Scientist: The target is the sulfur carrier subunit of molybdopterin synthase from Marichromatium, and the binder is a nanobody, numbered sequentially along its chain.

Target: MIHVRYFASLRERIGHDEEHIELPAGVDTLGALVTHLSARGAPWREALAATPRLMMARNQTLARAETEISDGDEIGLFPPVTGG

Starting nanobody: EVQLQASGGGFVQPGGSLRLSCAASGSFFSAYGHGWFRQAPGKEREFVSAIFNDRGPDSYYADSVKGRFTISRDNSKNTVYLQMNSLRAEDTATYYCAPVLLDATEDEYRYWGQGTQVTVSS

Predicted structure:
Amino acid sequence: MIHVRYFASLRERIGHDEEHIELPAGVDTLGALVTHLSARGAPWREALAATPRLMMARNQTLARAETEISDGDEIGLFPPVTGG
Amino acid sequence: EVQLQASGGGFVQPGGSLRLSCAASGSFFSAYGHGWFRQAPGKEREFVSAIFNDRGPDSYYADSVKGRFTISRDNSKNTVYLQMNSLRAEDTATYYCAPVLLDATEDEYRYWGQGTQVTVSS
Repeated sequence: MIHVRYFASLRERIGHDEEHIELPAGVDTLGALVTHLSARGAPWREALAATPRLMMARNQTLARAETEISDGDEIGLFPPVTGG
Repeated sequence: EVQLQASGGGFVQPGGSLRLSCAASGSFFSAYGHGWFRQAPGKEREFVSAIFNDRGPDSYYADSVKGRFTISRDNSKNTVYLQMNSLRAEDTATYYCAPVLLDATEDEYRYWGQGTQVTVSS
């Protein structure tokens, strides 16, 4: 399982602070995870669409969509801290 | 309007330490959290660290500083800190603090101060 945490306005739009997810087959990157969460529909789809510069972290380290993820990882998702 | 004032920069030798402070003026100690960015001459701004106002593990770091820098906050002083240890020449930059964005469409530049210079050189 992975542990996903939502912060700031993303947390408010989703209505959940965190969740544990059994990774589906083929969901092995941060980008694939975000796509999987969006595929749930509302409120995930709308919340993630409202955050076009989504910041992603793996195990408290900022990461990119291409970053591989595996069981035991903690994933942080949040809106941009600064512009650009 | 409200500015976040970064301070505590200076000149330091490689391997040294500095502690940066970020104080919010007025009532704008952000309900969501704060972060640090840096910009070296000729380079784009890069994320350094963020701390959220939450109940659990709530701090995040760029890969290049993980294990060397620690972000923290003192709510009684409306201040966020960045403890920088094991400094390297590549950490030389102007460091800025900013609030976590309230909305993806907000112009976060309204919250930025002038930053504080950190220079790491022998």

How does it sit?

Colleague: Its CDR2 and nearby framework cover the target's Phe7 and Phe78, CDR1 meets a helix, and CDR3 lies along the tail, from Pro80 to Gly84. All the structures and binding effects here, however believable, are computed and not measured.

Scientist: Taking this as our template, what does Gly35Arg/Leu101Val do?

Colleague: The binder's Gly35 grazes the target's Val81, and Leu101 rests on Pro80. The mutant is a far poorer predicted binder, with no reliable pose. Arginine may not fit in a glycine's space, though either mutation could be responsible.

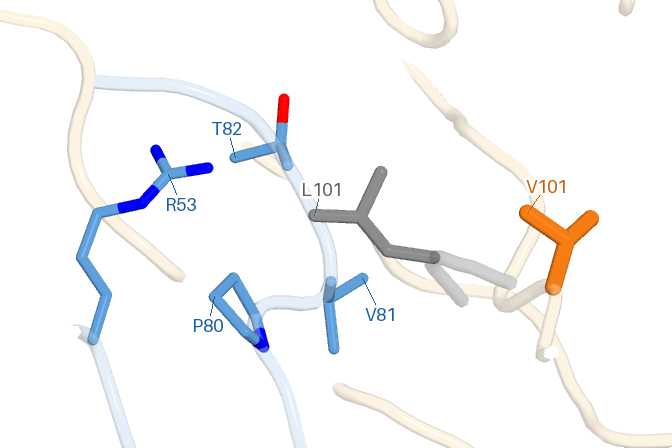
Leu101Val overlaid on the template's pose near Pro80 and Val81, with the old side chain gray, the new one orange and target residues blue. In every panel, a dashed line is a polar contact in that particular model; only those that persist from model to model count as bonds in the text.

Scientist: And Asp103Asn/Glu108Asp?

Colleague: In CDR3, Asp103 forms a salt bridge with the target's Arg13, while Glu108 touches Thr82 and Gly83 and hydrogen-bonds to the Gly84 backbone. The ranking is essentially unchanged, so the template stays. Both replacements only skim their partners, suggesting that the original polar contacts contribute little.

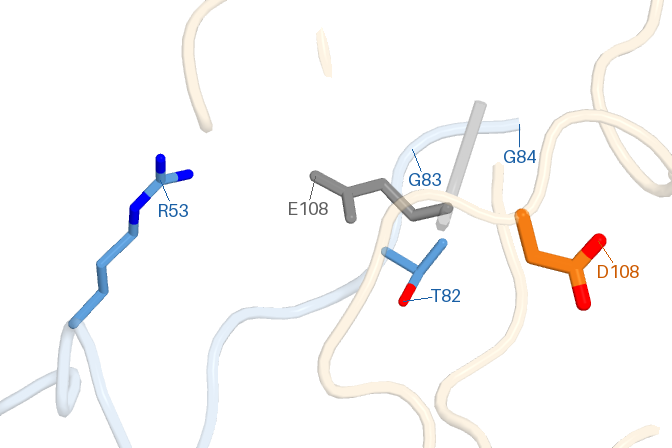
Glu108Asp beside the target's Thr82, Gly83 and Gly84.

Scientist: What about Leu101Phe/Glu108Asn?

Colleague: These are the binder residues on Pro80 and the tail's tip. The modelled interface deteriorates. Asn108 bonds to the Gly83 backbone, but Phe101 only brushes Pro79 and Pro80. Lost leucine packing may be the cost, though it isn't isolated.

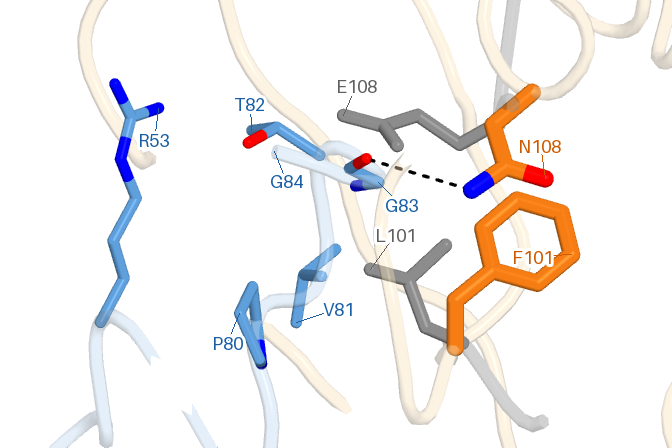
Leu101Phe/Glu108Asn along the target's tail, Pro80 to Gly84.

Scientist: How does Arg55Tyr fare?

Colleague: This CDR2 arginine pairs with the target's Asp17 but sits near the like charges of Arg5 and Arg11. The mutant ranks far lower, and its placement is uncertain. Perhaps this template depends on that salt bridge.

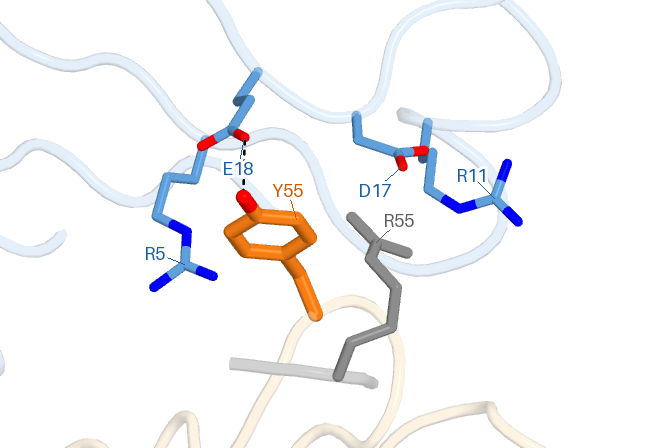
Arg55Tyr near the target's Arg5, Arg11 and Asp17.

Scientist: What happens with Ala104Pro?

Colleague: Ala104, in CDR3, lightly touches the target's Ala50, Pro52 and Arg53. The modelled interface improves, making this the template. Pro104 grazes Ser9, Ala50, Pro79 and Pro80. The binder's Arg45 gains a bond to the Gly83 backbone, while its Trp112 leaves Thr82. With such light contact, proline may help by stiffening the loop.

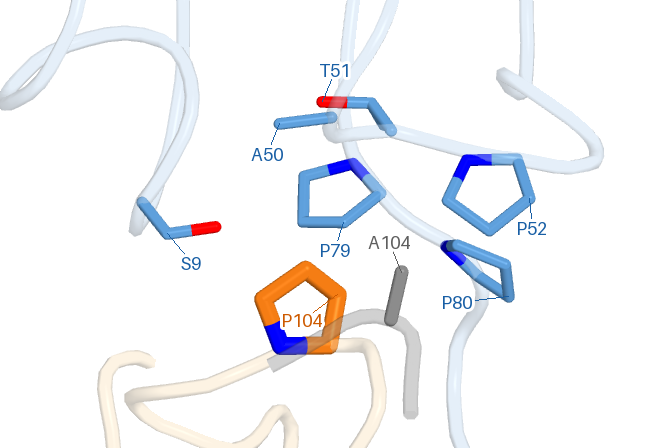
Ala104Pro near the target's Ala50, Pro79 and Pro80.

Scientist: And Asp54Trp/Asp58Gln?

Colleague: Both CDR2 aspartates lie against the target's Phe7, with Asp54 salt-bridged to Arg11 and Asp58 to Arg5. This is a much poorer predicted binder. Trp54 meets Arg11 and Asp17, and Gln58 hydrogen-bonds to Arg5, but both salt bridges go, and the binder's Tyr32 loses Ala8 and Glu12. Tryptophan's bulk may disturb the neighbouring loop.

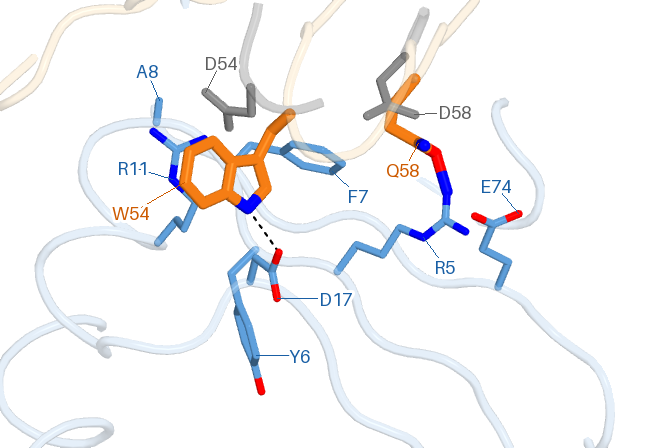
Asp54Trp/Asp58Gln around the target's Arg5, Phe7, Arg11 and Asp17.

Scientist: What does Arg55Tyr/Val100Trp/Leu102Ile do?

Colleague: In this template, Arg55 sits near the target's Arg5 and Arg11, Val100 touches Val81, and Leu102 skims Ser9. The mutant ranks higher and becomes the template. Trp100 spreads across Ala8 and Phe78 through Val81, hydrogen-bonding to the Pro79 backbone. Tyr55 lies on Arg11 and Asp17, and Ile102 makes no lasting contact. The binder's Ala98 and Trp112 also meet Val81, while Arg45 loses its bond. Tryptophan's broad nonpolar contact may compensate for a tyrosine that fared badly alone, but the credit can't be divided.

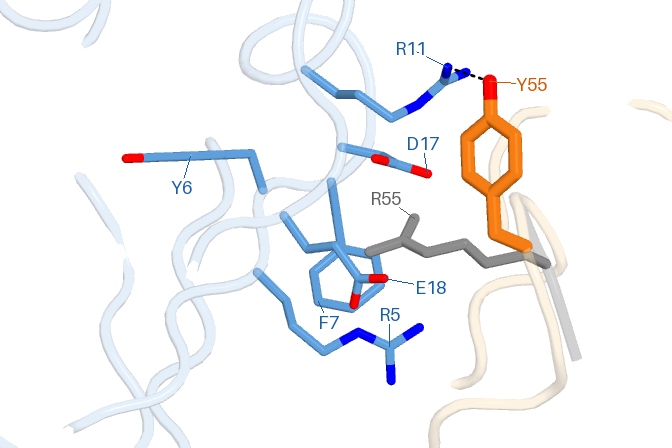
Arg55Tyr among the target's Arg5, Phe7, Arg11 and Asp17.

Scientist: How about Tyr32Trp/Phe52Leu?

Colleague: Tyr32, in CDR1, lies on the target's Ala8, Ser9 and Glu12, and Phe52, in CDR2, on Phe7 and Phe78. The modelled interface deteriorates sharply, leaving no dependable pose. Either change in ring packing could be the cause.

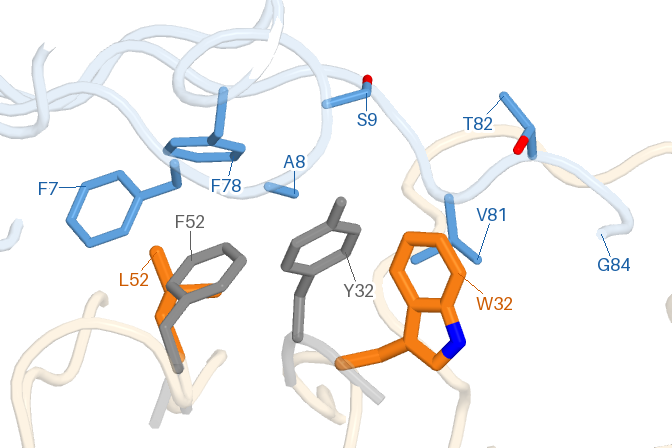
Tyr32Trp/Phe52Leu near the target's Phe7, Ala8, Ser9 and Phe78.

Scientist: And Tyr32Met alone?

Colleague: It replaces the binder's ring on Ala8, Ser9 and Glu12, and the mutant ranks lower. Methionine reaches the same three residues, although Asp54 stops packing against the target's Arg11. A flexible chain may support this patch less well than a flat ring.

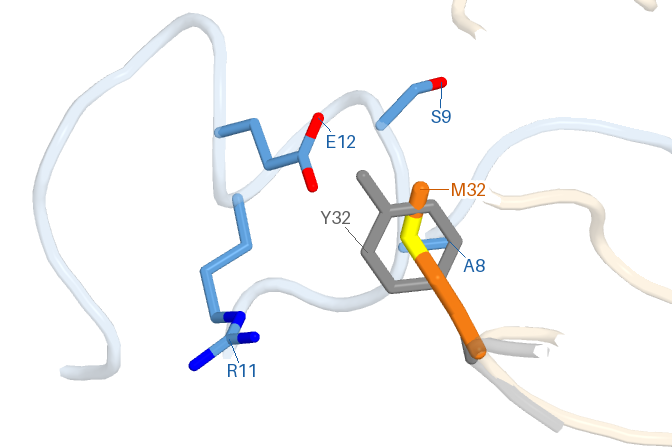
Tyr32Met against the target's Ala8, Ser9 and Glu12.

Scientist: What about Phe52Asn?

Colleague: That is the binder's ring on Phe7 and Phe78. The mutant is a far poorer predicted binder and finds no convincing position. A small polar amide is probably a poor partner for two phenylalanines.

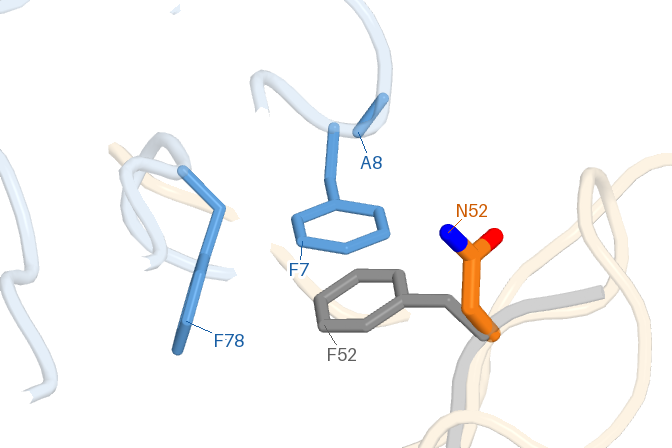
Phe52Asn superimposed on the template's pose beside the target's Phe7, Ala8 and Phe78.

Scientist: What comes of Tyr32Asn/Trp100Val/Pro104Phe?

Colleague: Tyr32 covers the target's Ala8, Ser9 and Glu12, Trp100 spans Ala8 and the tail's base, and Pro104 now grazes Thr82. The mutant ranks much lower. Asn32 loses steady contact, Val100 keeps only Val81, and the binder's Asp58 loses Arg5 and Phe7. Phe104 picks up Ala50 and Pro52, which apparently cannot offset the losses.

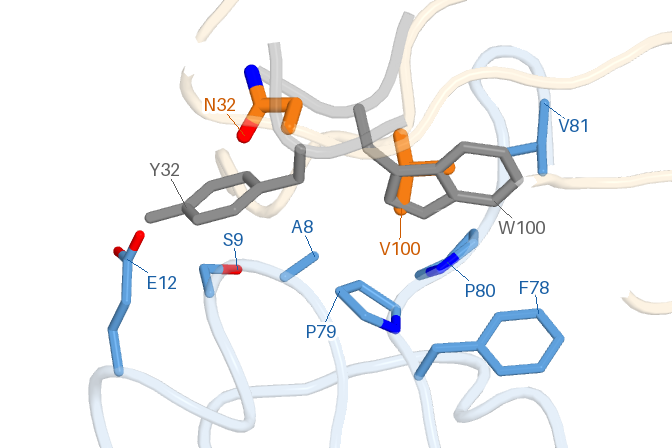
Tyr32Asn and Trp100Val near the target's Ala8, Glu12 and Phe78 through Val81.

Scientist: And Asp58Gln/Arg110His?

Colleague: Asp58 pairs with the target's Arg5 and touches Phe7, but also lies near the negative Glu74. Arg110, in CDR3, has no stable contact. This is a better predicted binder, and both mutations enter the template. Gln58 hydrogen-bonds to Arg5 and keeps Phe7, Tyr55 gains a bond to the Asp17 backbone, and His110 stays clear. A neutral amide may retain Arg5 without repelling Glu74, though histidine could contribute indirectly. This also points to Asp54Trp as the likelier problem in the earlier pair.

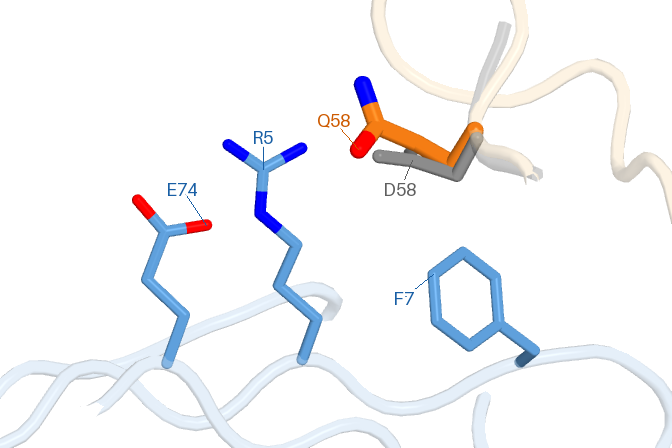
Asp58Gln beside the target's Arg5, Phe7 and Glu74.

Scientist: How does Tyr32Gly/Phe52Leu/Tyr55Ala fare?

Colleague: Tyr32 touches the target's Ala8 and Glu12, Phe52 its Phe7 and Phe78, and Tyr55 its Arg5, Phe7 and Asp17. The modelled interface deteriorates greatly. Leu52 keeps both partners, but Gly32 loses its hold and Ala55 merely brushes Asp17. Removing three rings probably leaves too little surface in contact.

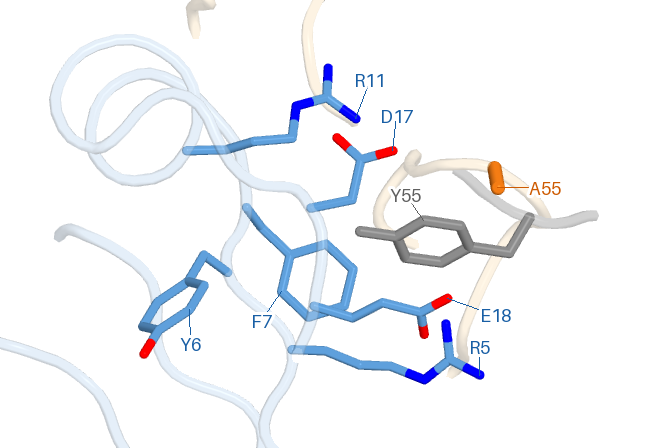
Tyr55Ala near the target's Arg5, Phe7 and Asp17.

Scientist: What does Tyr111Trp do?

Colleague: Tyr111, in CDR3, only skims the target's Thr82. The mutant ranks far lower. Trp111 has no persistent contact, and losing so light a touch doesn't explain the drop.

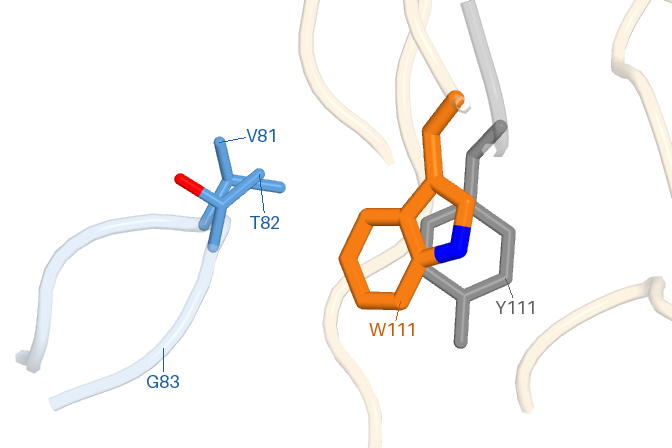
Tyr111Trp near the target's Val81, Thr82 and Gly83.

Scientist: And Phe52Leu/Asp107Ser?

Colleague: Phe52 sits on the target's Phe7 and Phe78, while Asp107, in CDR3, has no regular partner. This is a much poorer predicted binder, with an unresolved pose. Leucine may fill the aromatic patch inadequately, as every mutant containing it fares badly, but it never appears alone.

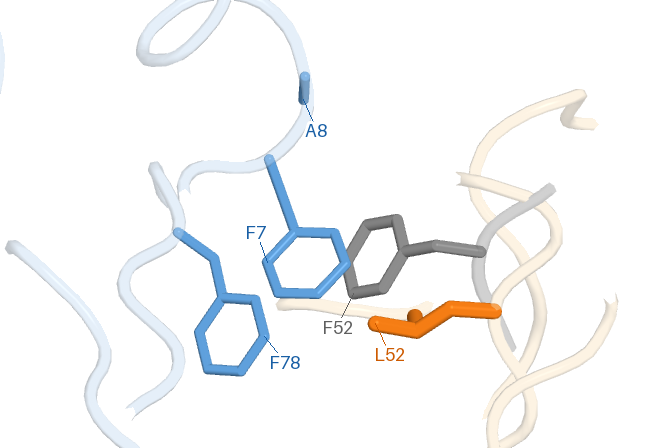
Phe52Leu beside the target's Phe7, Ala8 and Phe78.

Scientist: What about Ile102Val?

Colleague: This CDR3 isoleucine makes no sustained contact with the target. The mutant ranks lower. Valine makes none either, so the contacts offer no explanation.

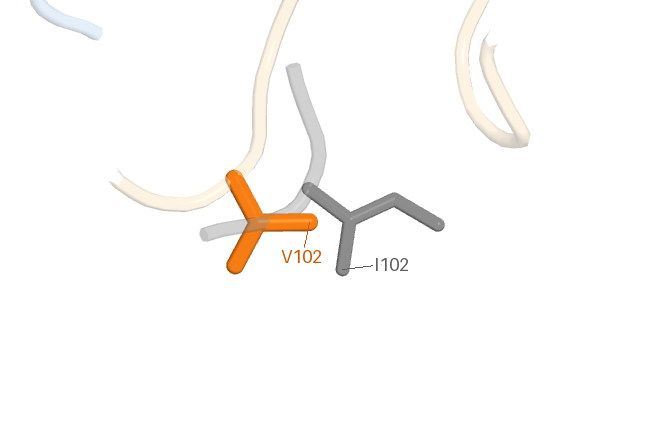
Ile102Val, with no target residue close enough to show.

Scientist: Which design comes out best overall?

Colleague: The one carrying Arg55Tyr/Asp58Gln/Val100Trp/Leu102Ile/Ala104Pro/Arg110His. It is a far better predicted binder than the start, with a confidently modelled interface.

Final nanobody: EVQLQASGGGFVQPGGSLRLSCAASGSFFSAYGHGWFRQAPGKEREFVSAIFNDYGPQSYYADSVKGRFTISRDNSKNTVYLQMNSLRAEDTATYYCAPWLIDPTEDEYHYWGQGTQVTVSS

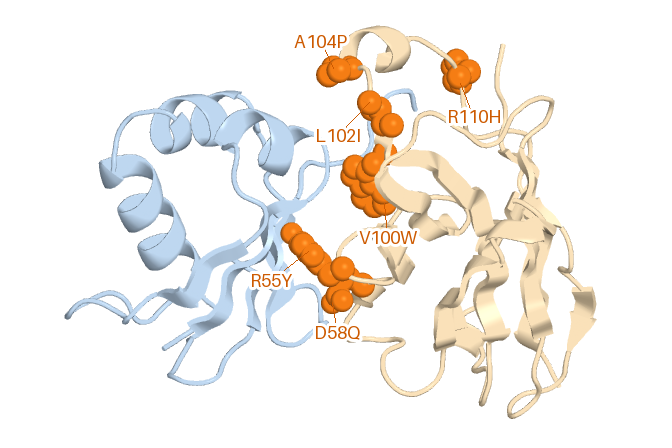
The final complex, with the target pale blue, the binder pale orange and side chains that differ from the start as orange spheres.

Scientist: So what does this target want from a binder?

Colleague: The predictions favor aromatic side chains over its nonpolar surface: the binder's Phe52 on Phe7 and Phe78, Tyr32 on Ala8 and Glu12, and Trp100 along Phe78 to Val81. The framework adds Tyr60 on the same phenylalanines, Phe47 on Met55 and Leu62, and backbone bonds from Tyr61, though no mutant tests these.

At the charged edge, they favor Asp54 against the target's Arg11 and neutral Gln58 by Arg5, with Tyr55 succeeding only alongside other mutations. Proline at binder position 104 helps, possibly through loop shape.

They argue against shrinking the rings at 32 and 52 and, less certainly, against bulk at 35 and 54. Even Ile102 and Tyr111, with little or no target contact, are best kept, since conservative replacements there give poorer predicted binders.